The starting design is an antibody Fv directed at a bacterial glyoxalase. Outcomes here are computational estimates drawn from predicted structures, and neither has been measured.

Target sequence: MKKKFDKIDHIAIQVKNVKDSLNWYLKNFKCEEIYSDDTWAFLRFNNTKLALVTNIQHPPHFAILDKKINSNQKNVVKHRDNSISKYISDLDGNFIELIKYED

Starting design: VH: QVQLQQSGAELVRPGTSVKMSCKAAGYTSTYLAIGWIKQRPGHGLEWIGDINTRNGVANYNEKFKVKATLTADTSSVTAYMQLSSLTSEDSAIYYCTREGDYGADYWGQGTLVTVSA VL: DIVMTQSPSSLAMSVGQKVTLSCKSSQSLASKVFKNYYLAWYQQKPGQSPKMLVYFAQYPASGVPDRFIGSGSGTDFTLTISSVQAEDLADYFCQQSDDYTLTFGAGTKLELK

Predicted complex (target, then binder):
């Protein structure tokens, strides 16, 4: 069974201050806070998630669900939310996270 | 404000088991894993493993895979650790932590386990 | 597992002196993608739980006094206390989070003369 299109798991945008931006998004949009600390925040929207990241922790990126990645591949990282991922760059240097959950 | 509250001290005999708890309080405590760390004098800090209270998935340091069993109650946001076949080597303070990519930013108060013959 | 080596194992200092603690990892802690290092420093005062002082090698955790300065890169990291205070009597641990299996240094005990 083939998927017709890949799925975007989340989008990460860079902000100057996580708390201020989080409050702004919660006030201006119908979204739900999943997680936050001083360095990043994660918001649930109906069809995807939005990460608010600082420049000290993450560059801007978007993430694509990729069932083919595994822990044996080069540059794959296991995360504390039970996901594994790796980053690639497009032709212009934009970061894309290839991510798989529950492995 | 995130707080991790651990169960009280345990005085137990060799060969038995002990189960301790770590209850997370605070808005965002369920997203990241709850880790467990052993501290004995002269042995420093040793990471035992972690568990995500959202889905109950546990990860173990291979050194502790037989000794420790991690479970969670997702409704109460509580992580549990059971230590089996206790010996004097298991006498330690056990901490639970909230784990992020940058390390453990919140620590429980610790649970003292004393294994006495 | 990544081995973390701290030095010195203990150090006695007077109030107001500058202290530099060393932590070395068996492999680079550099992020493959981001401009940071997966190294944290913790302070543990007698009878207390550890408290995070520094994350990503150089950023102070919330509420940490300005005298605590993390630095370093690659495999070599330092924690500097620019002017030691009486309340800084503690054990100090470094910890890597580059690997999923977290490992700690053996610690440095700071004593006041």
């Amino acid at each position: 069974m083939k998927k017709k299109f890949d799925k975007i798991d989340h989008i990460a945008i860079q902000v100057k201050n996580v708390k201020d931006s989080l409050n702004w998004y919660l006030k201006n949009f119908k979204c739900e806070e999943i997680y936050s600390d001083d360095t990043w925040a994660f918001l649930r929207f109906n069809n995807t998630k939005l990460a608010l990241v600082t420049n000290i922790q993450h560059p801007p990126h978007f993430a694509i669900l990729d069932k083919k990645i595994n822990s044996n591949q080069k540059n794959v990282v296991k995360h504390r939310d039970n996901s594994i991922s790796k980053y690639i760059s497009d032709l212009d240097g934009n970061f894309i996270e290839l991510i798989k959950y529950e492995d | 404000q995130v707080q991790l509250q651990q169960s009280g001290a345990e005085l137990v005999r060799p060969g038995t088991s002990v189960k301790m708890s770590c209850k997370a309080a605070g808005y965002t405590s369920t997203y990241l894993a709850i880790g467990w760390i052993k501290q004995r004098p002269g042995h420093g800090l040793e990471w035992i493993g972690d568990i995500n209270t959202r889905n109950g998935v546990a990860n173990y340091n291979e050194k502790f895979k037989v000794k420790a069993t991690l479970t969670a109650d997702t409704s109460s946001v509580t992580a549990y650790m059971q230590l089996s076949s206790l010996t004097s080597e298991d006498s330690a303070i056990y901490y639970c932590t909230r784990e992020g990519d940058y390390g453990a930013d919140y620590w429980g108060q610790g649970t003292l386990v004393t294994v006495s013959a | 597992d990544i081995v973390m080596t701290q030095s010195p194992s203990s150090l006695a200092m007077s109030v107001g002196q500058k202290v530099t603690l060393s932590c070395k990892s068996s492999q680079s802690l550099a992020s493959k993608v981001f401009k940071n290092y997966y190294l944290a420093w913790y302070q543990q005062k007698p009878g207390q739980s550890p408290k995070m002082l520094v994350y990503f090698a150089q950023y102070p955790a919330s509420g940490v006094p300005d005298r605590f300065i993390g630095s370093g890169s690659g495999t070599d990291f330092t924690l500097t206390i620019s002017s030691v205070q009486a309340e800084d009597l503690a054990d100090y641990f470094c910890q890597q989070s580059d690997d999923y299996t977290l490992t700690f240094g053996a610690g440095t005990k700071l004593e006041l003369k």

Numbering runs sequentially along each chain rather than by an antibody scheme. Binder residues carry a VH or VL prefix, and unprefixed residues belong to the target.

The Fv gathers around R80, in a target loop. VH D50 and VH E99 form salt bridges with this arginine, while VH A33, VL Y100 and VL L102 lie against it. VH Y31 covers I34, Y35, W40 and F42 and hydrogen-bonds to D81, and VH Y102 rests on D37 and T39. CDR-L1 and CDR-L2 meet the loop from I56 to P59.

## Design 1

Combining VH Y31L, VH D50R and VL Y100I weakens the modelled interaction, and the starting design remains the current lead. The complex cannot be placed reliably, so the new contacts are unknown. Putting arginine where VH D50 pairs with R80 plausibly turns attraction into repulsion, although the loss of the tyrosine rings could also contribute.

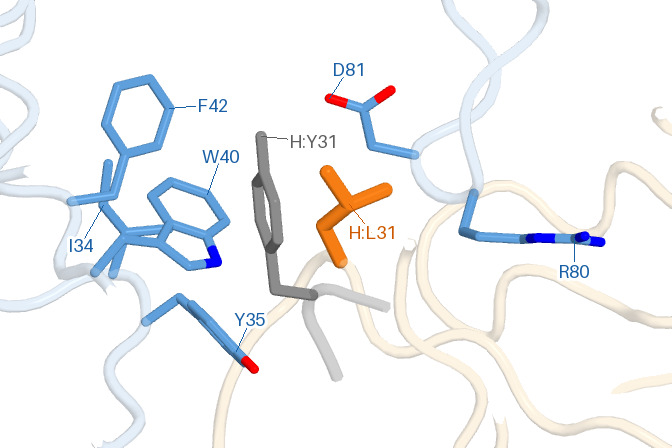
VH Y31L, overlaid on the earlier pose near I34, Y35, W40, F42 and D81, with the old side chain gray, the new one orange and target residues blue. The close-ups each come from a single predicted structure, whose polar contacts are dashed; the discussion ignores those that don't recur across predictions.

## Design 2

With VH E99K and VL F34N, the design ranks lower and has no dependable pose. Lysine brings a positive charge to a position that formed a salt bridge with R80. Asparagine replaces a ring that lay across Q57, H58, P59 and Y87 with a small polar group. Either could account for the decline.

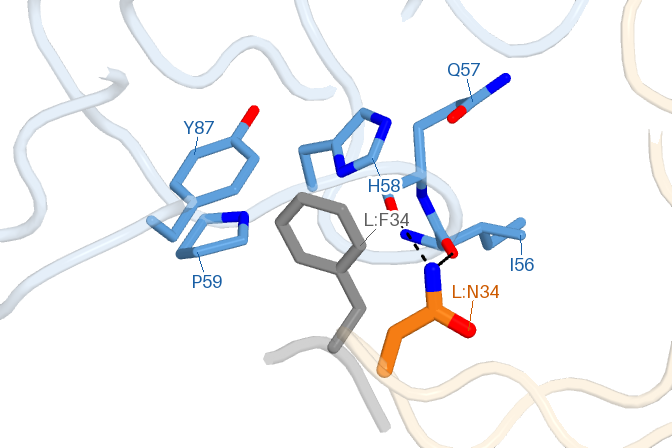
VL F34N beside Q57, H58, P59 and Y87.

## Design 3

VL Y55T, VL Y100F and VL L102D make the modelled interaction much weaker. The pose is uncertain, leaving only the old contacts to reason from. Threonine may be too short to reach T39 from the framework, and aspartate puts charge where leucine gave R80 a nonpolar surface. The conservative VL Y100F cannot be judged in this company.

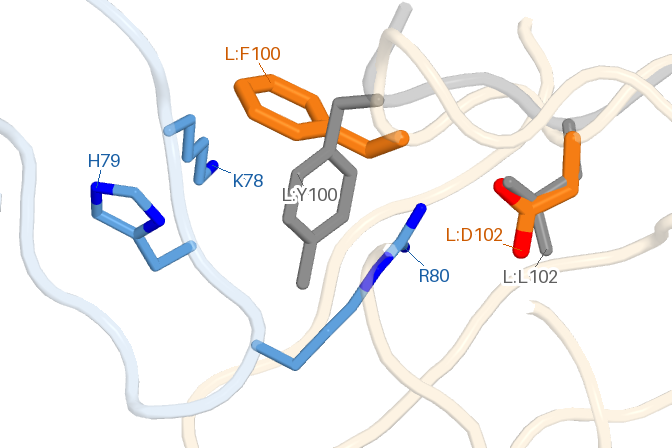
VL Y100F and VL L102D, overlaid on the earlier pose near K78, H79 and R80.

## Design 4

On its own, VH Y102L ranks lower. The tyrosine in CDR-H3 lies against D37 and T39, and with leucine there the prediction settles on no clear pose. A flat ring with a polar tip probably suits this polar patch better than a branched hydrocarbon does.

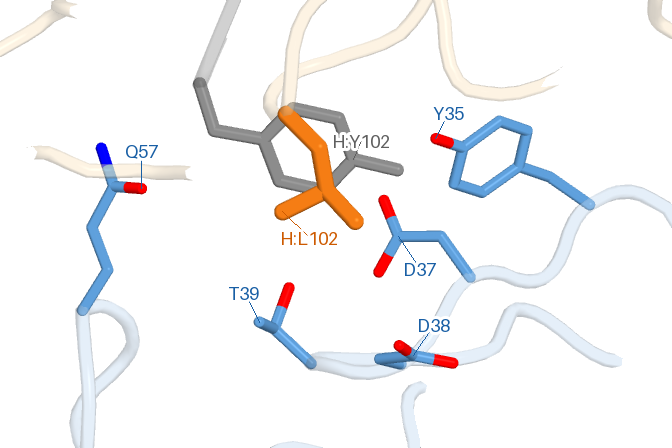
VH Y102L near D37, D38 and T39.

## Design 5

VH N52A, VH V57I and VH G100T strengthen the modelled interaction, and all are carried forward in the current lead. VH A52 sits against D81, which the asparagine only grazed. The longer VH I57 keeps the contact with N82, adds a backbone hydrogen bond to it and reaches E102. VH T100 gives CDR-H3 a side chain against D37.

Nearby, VH R54 and VH Y102 gain hydrogen bonds to the backbone of E102 and D38, respectively, and VH Y31 gains one to K49, while VL V33 loses touch with Y87. A closer fit along VH is a likely explanation, though the credit cannot be divided.

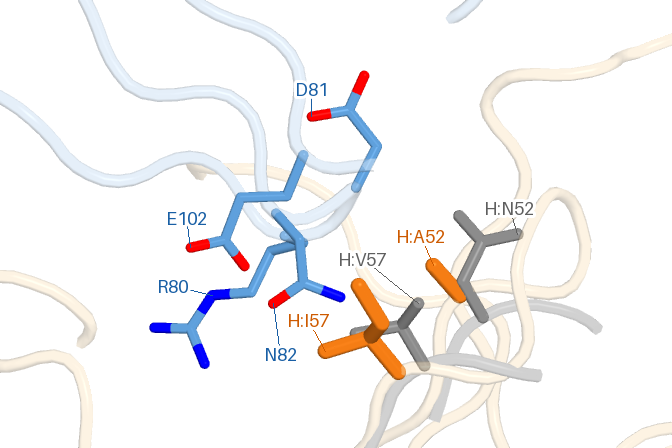
VH V57I and VH N52A with R80, D81, N82 and E102.

## Design 6

After VH D101Q and VL L102M, the ranking is essentially unchanged, so neither is kept. Glutamine preserves the aspartate's hydrogen bond to H79 and also leans against that residue. Methionine covers R80 as leucine did. Each seems to do much the same job as the side chain it replaces.

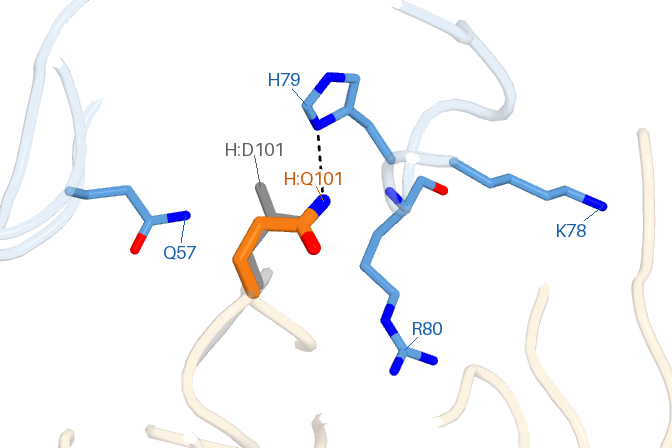
VH D101Q near H79, K78 and R80.

## Design 7

The substitution VL S97A ranks higher and joins the current lead. Serine and alanine alike only brush R80, and the new contact appears elsewhere, between VH D101 and H79. Removing the hydroxyl may let the neighbouring loops settle differently, but the contacts do not really explain the gain.

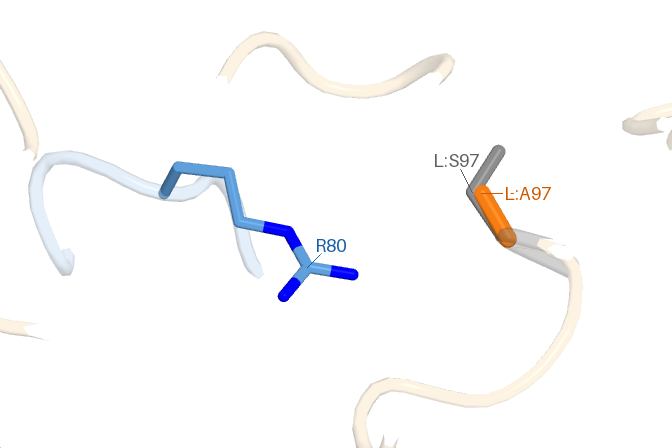
VL S97A near R80.

## Design 8

Pairing VL Y38F with VL Y100W gives a weaker modelled interaction. Tryptophan retains the contacts with K78 and R80, including the backbone hydrogen bond, and extends to H79. However, VL F38 loses the tyrosine's faint contact with Q57, VH I57 comes away from E102, and VL N36 no longer lies against I56. The larger ring may shift the Fv at a cost to other contacts, though the missing hydroxyl could matter too.

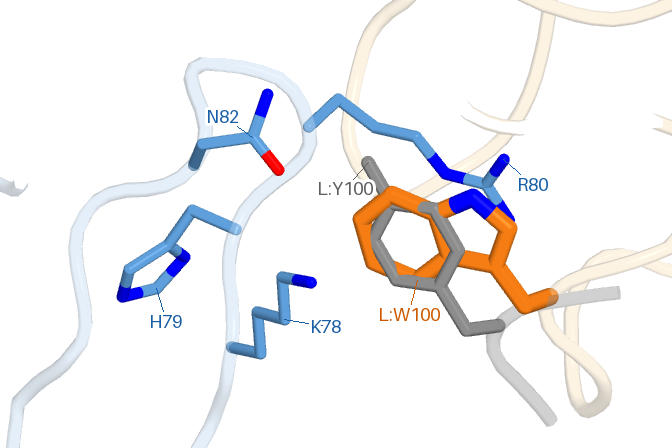
VL Y100W with K78, H79, R80 and N82.

## Design 9

The design carrying VH R54Y and VH I57H ranks far lower, with no trustworthy placement on the target. In the current lead, VH R54 forms a salt bridge with D103 at the target's acidic C-terminus, and VH I57 fits against N82 and E102. Tyrosine cannot supply that charge pairing, and histidine changes both shape and polarity next to it.

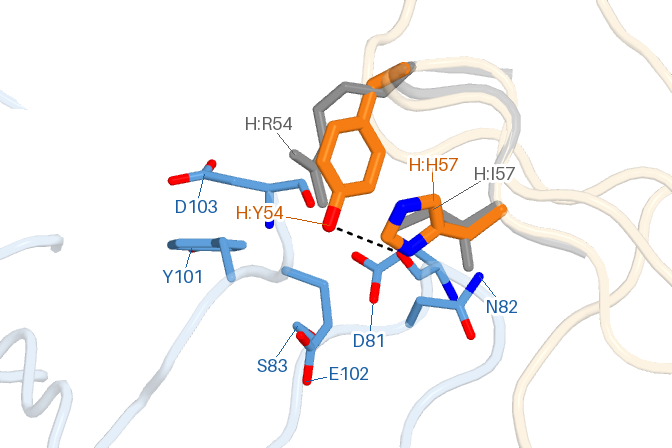
VH R54Y and VH I57H near N82, Y101, E102 and D103.

## Design 10

With VH Y31A and VL Y100F, the modelled interaction gets stronger, and this design becomes the current lead. Alanine gives up the tyrosine's contacts with I34, Y35, F42 and K49, but neighbouring VH L32 now lies against Y35, R80 and D81. Removing the ring may let CDR-H1 settle closer. VH E99 keeps its salt bridge to R80 with less close contact, and VH D101 leaves H79.

VL F100 preserves the tyrosine's contacts with K78 and R80, including the backbone hydrogen bond, so the hydroxyl looks dispensable. This suggests that the other substitutions caused the drop in design 3.

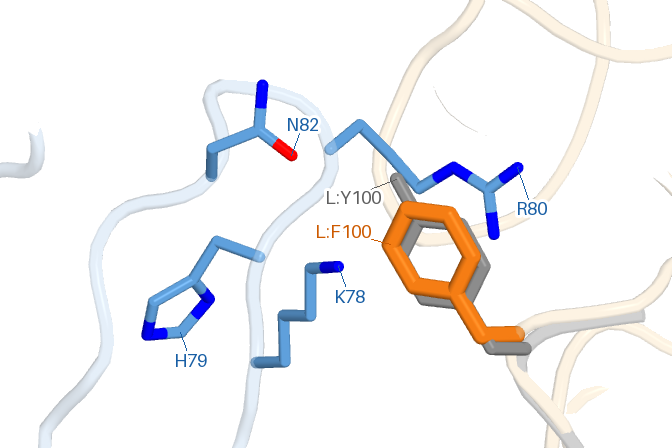
VL Y100F with K78, H79, R80 and N82.

## Design 11

VH D101S together with VH Y102T ranks lower. Serine trades a hydrogen bond to the R80 backbone for hydrogen bonds to Y35, D37, T39, W40 and Q57. Threonine still touches T39 but loses D37 and the bond to the D38 backbone, and VH A33 comes off R80. The new polar contacts apparently do not repay these losses, which fits the preference for tyrosine in design 4.

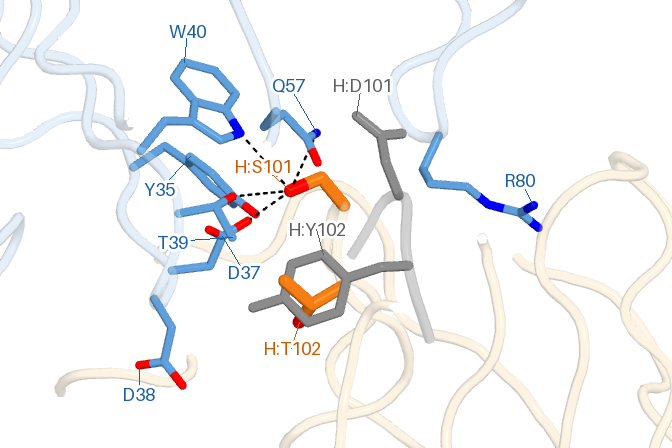
VH D101S and VH Y102T among Y35, D37, D38, T39, W40, Q57 and R80.

## Design 12

The modelled interaction weakens with VH T30N, VH L32I and VH E99D. Asparagine loses the threonine's contact with I34, and isoleucine keeps Y35 but misses R80 and D81. The shorter aspartate still touches R80 without forming a salt bridge, so reach seems to matter as well as charge. VH R54 also leaves Y101, and added contacts from VH D101 to H79 and VL F34 to Y87 do not compensate.

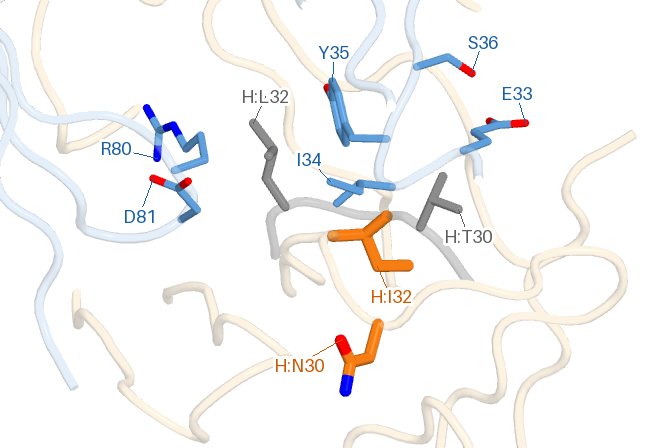
VH L32I and VH T30N near I34, Y35, R80 and D81.

## Design 13

VL F56Y and VL Y59G leave the design ranking about level with the current lead, and are not retained. VL Y56 meets T39, I56 and Q57 just as phenylalanine did. Glycine nearly loses I56, but VL Y55 moves against it, and a hydrogen bond to D38 now comes from the VL S62 backbone instead of VH Y102. Neighbours appear able to cover for changes at this edge.

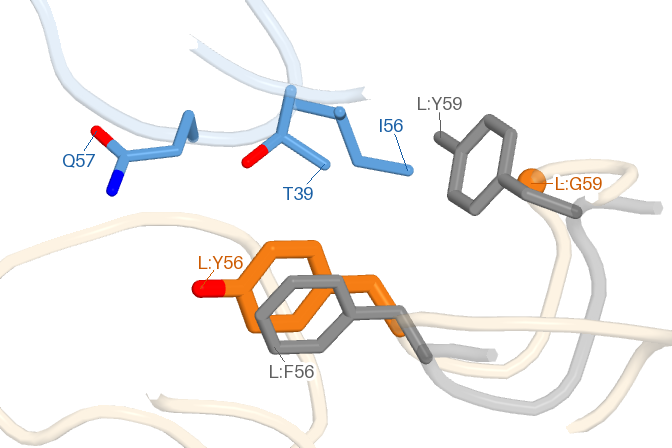
VL F56Y and VL Y59G beside T39, I56 and Q57.

## Design 14

Introducing VH R54H and VL V33F lowers the ranking. Phenylalanine extends the valine's contact with Y87 to P59 and F95. Histidine, shorter than arginine and mostly neutral, only skims D81, giving up Y101, the hydrogen bond to the E102 backbone and the salt bridge with D103. VH L32 also loses Y35, R80 and D81. The VH losses probably outweigh the added nonpolar contact.

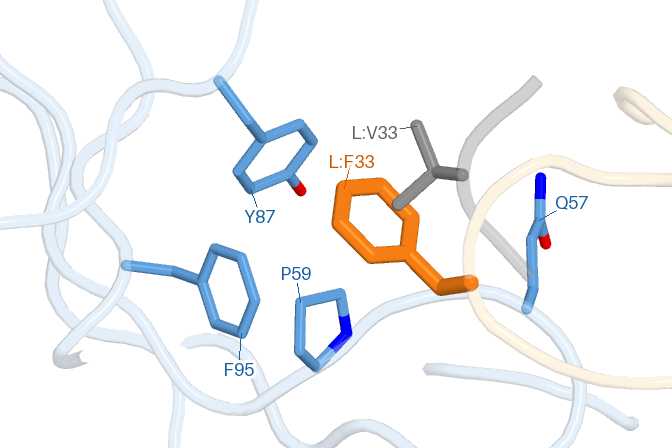
VL V33F with P59, Y87 and F95.

## Design 15

VH A33F, VH D101G and VL Y55I rank far lower, and the pose becomes unreliable. VH A33 sits directly against R80, where a ring may not fit. Glycine could loosen CDR-H3 where it bonds to the R80 backbone, and isoleucine replaces the ring lying on D38 and T39. Their individual effects remain unresolved.

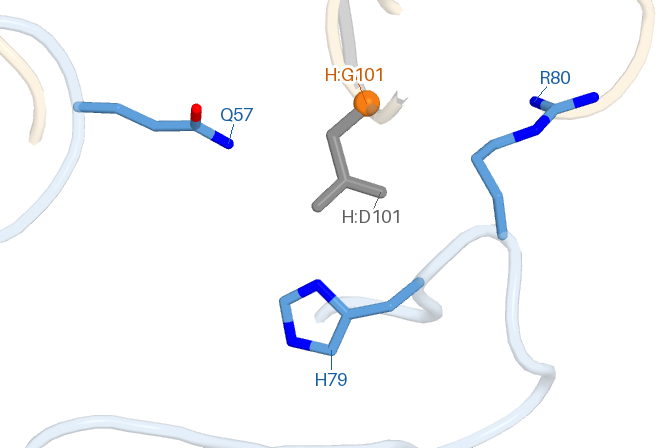
VH D101G, overlaid on the earlier pose near Q57, H79 and R80.

## Design 16

A much weaker modelled interaction follows VH R54Y, VL V33W and VL N36L. The Fv adopts a different pose, with VL W33 hydrogen-bonded to D66 and lying among I69, Q73, I88 and L98. VH Y54 is far from its old C-terminal partners and only grazes I56 and Q57, while VL L36 loses the asparagine's bond to the I56 backbone. Removing polar anchors while adding a large ring may favor this displacement.

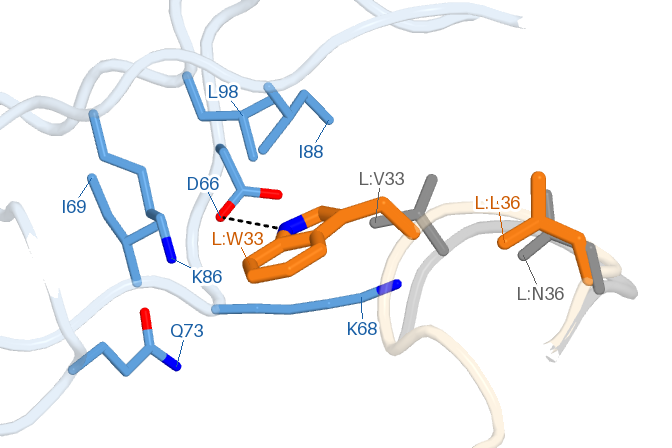
VL V33W and VL N36L near D66, I69, Q73, I88 and L98, with the earlier binder overlaid on the new pose.

## Design 17

With VL P60A and VL F100D, the design ranks much lower. Aspartate forms a salt bridge with K78 but abandons the ring's contact with R80 and the backbone hydrogen bond to it. VH L32, VH R54 and VH I57 also lose interactions, despite gains at VH T30, VH E99 and VH D101. Covering the long lysine and arginine side chains seems worth more than an exposed charge pair. VL position 60 stays clear of the target, though an indirect effect is possible.

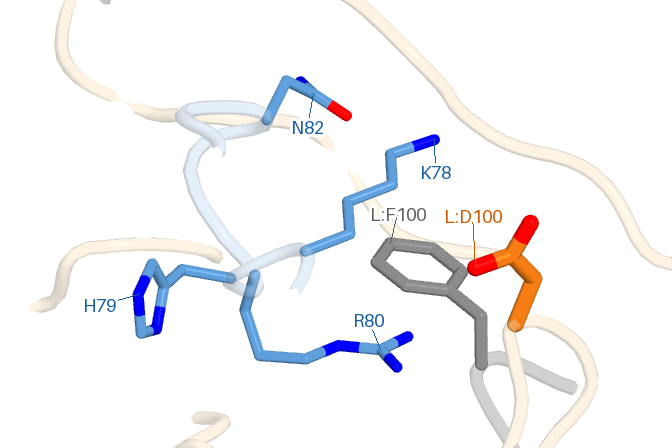
VL F100D with K78, H79, R80 and N82.

## Design 18

VH N55D, VH D101N and VL V33E sharply weaken the modelled interaction, leaving no credible pose. VH N55 hydrogen-bonds to the E102 backbone, so aspartate there would face an acidic stretch. Glutamate puts a charge where valine touches Y87. VH D101N removes a charge near R80, although neutral glutamine was tolerated at that position in design 6.

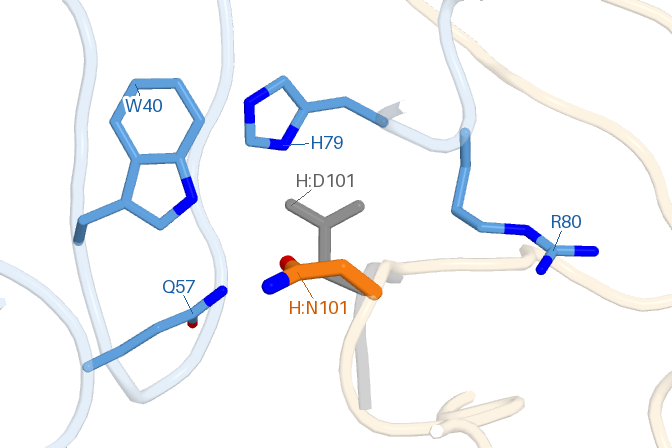
VH D101N, overlaid on the earlier pose near Q57, H79 and R80.

## The final design

Design 10 is the best overall, with a confidently predicted interface and a far stronger modelled interaction than the starting design. It carries VH Y31A, VH N52A, VH V57I, VH G100T, VL S97A and VL Y100F.

Final design: VH: QVQLQQSGAELVRPGTSVKMSCKAAGYTSTALAIGWIKQRPGHGLEWIGDIATRNGIANYNEKFKVKATLTADTSSVTAYMQLSSLTSEDSAIYYCTRETDYGADYWGQGTLVTVSA VL: DIVMTQSPSSLAMSVGQKVTLSCKSSQSLASKVFKNYYLAWYQQKPGQSPKMLVYFAQYPASGVPDRFIGSGSGTDFTLTISSVQAEDLADYFCQQADDFTLTFGAGTKLELK

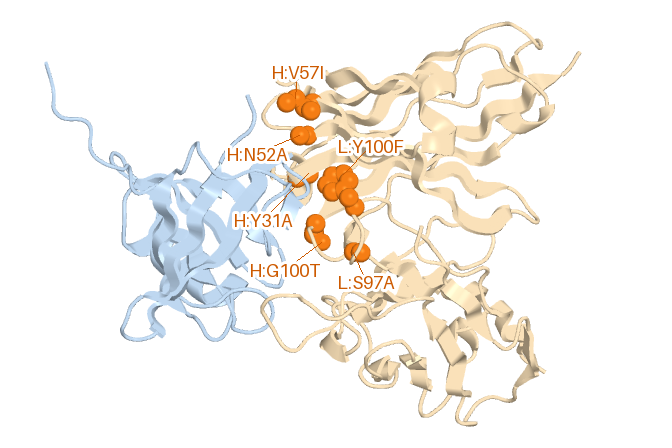
The final complex, with the target pale blue, the binder pale orange and side chains that differ from the start as orange spheres.

## What the target wants

The predictions favor a binder built around R80, with acids at VH D50 and VH E99 and nonpolar cover from VH L32, VH A33, VL F100 and VL L102. Phenylalanine or tyrosine suits VL position 100. Alanine is favored at VL position 97, and also appears at VH positions 31 and 52, where it was only tested alongside other substitutions.

At the target's C-terminus, the predictions favor the long, positive VH R54, supported by neutral VH N55 and by VH I57 against N82 and E102. The D37 to T39 patch suits VH Y102, with VH T100 and VL Y55 alongside. VL F34, VL N36 and VL F56 hold the I56 to P59 loop, while VL position 59 appears more forgiving.

Lower-ranking designs suggest avoiding positive charge or extra bulk beside R80, shortened side chains at its salt bridges, acids in place of nonpolar contacts, and replacement of VH R54 or VH Y102. Most of these inferences come from combined substitutions. Across them, extra contacts at one position tend not to help when the fit around R80 or the C-terminus is lost.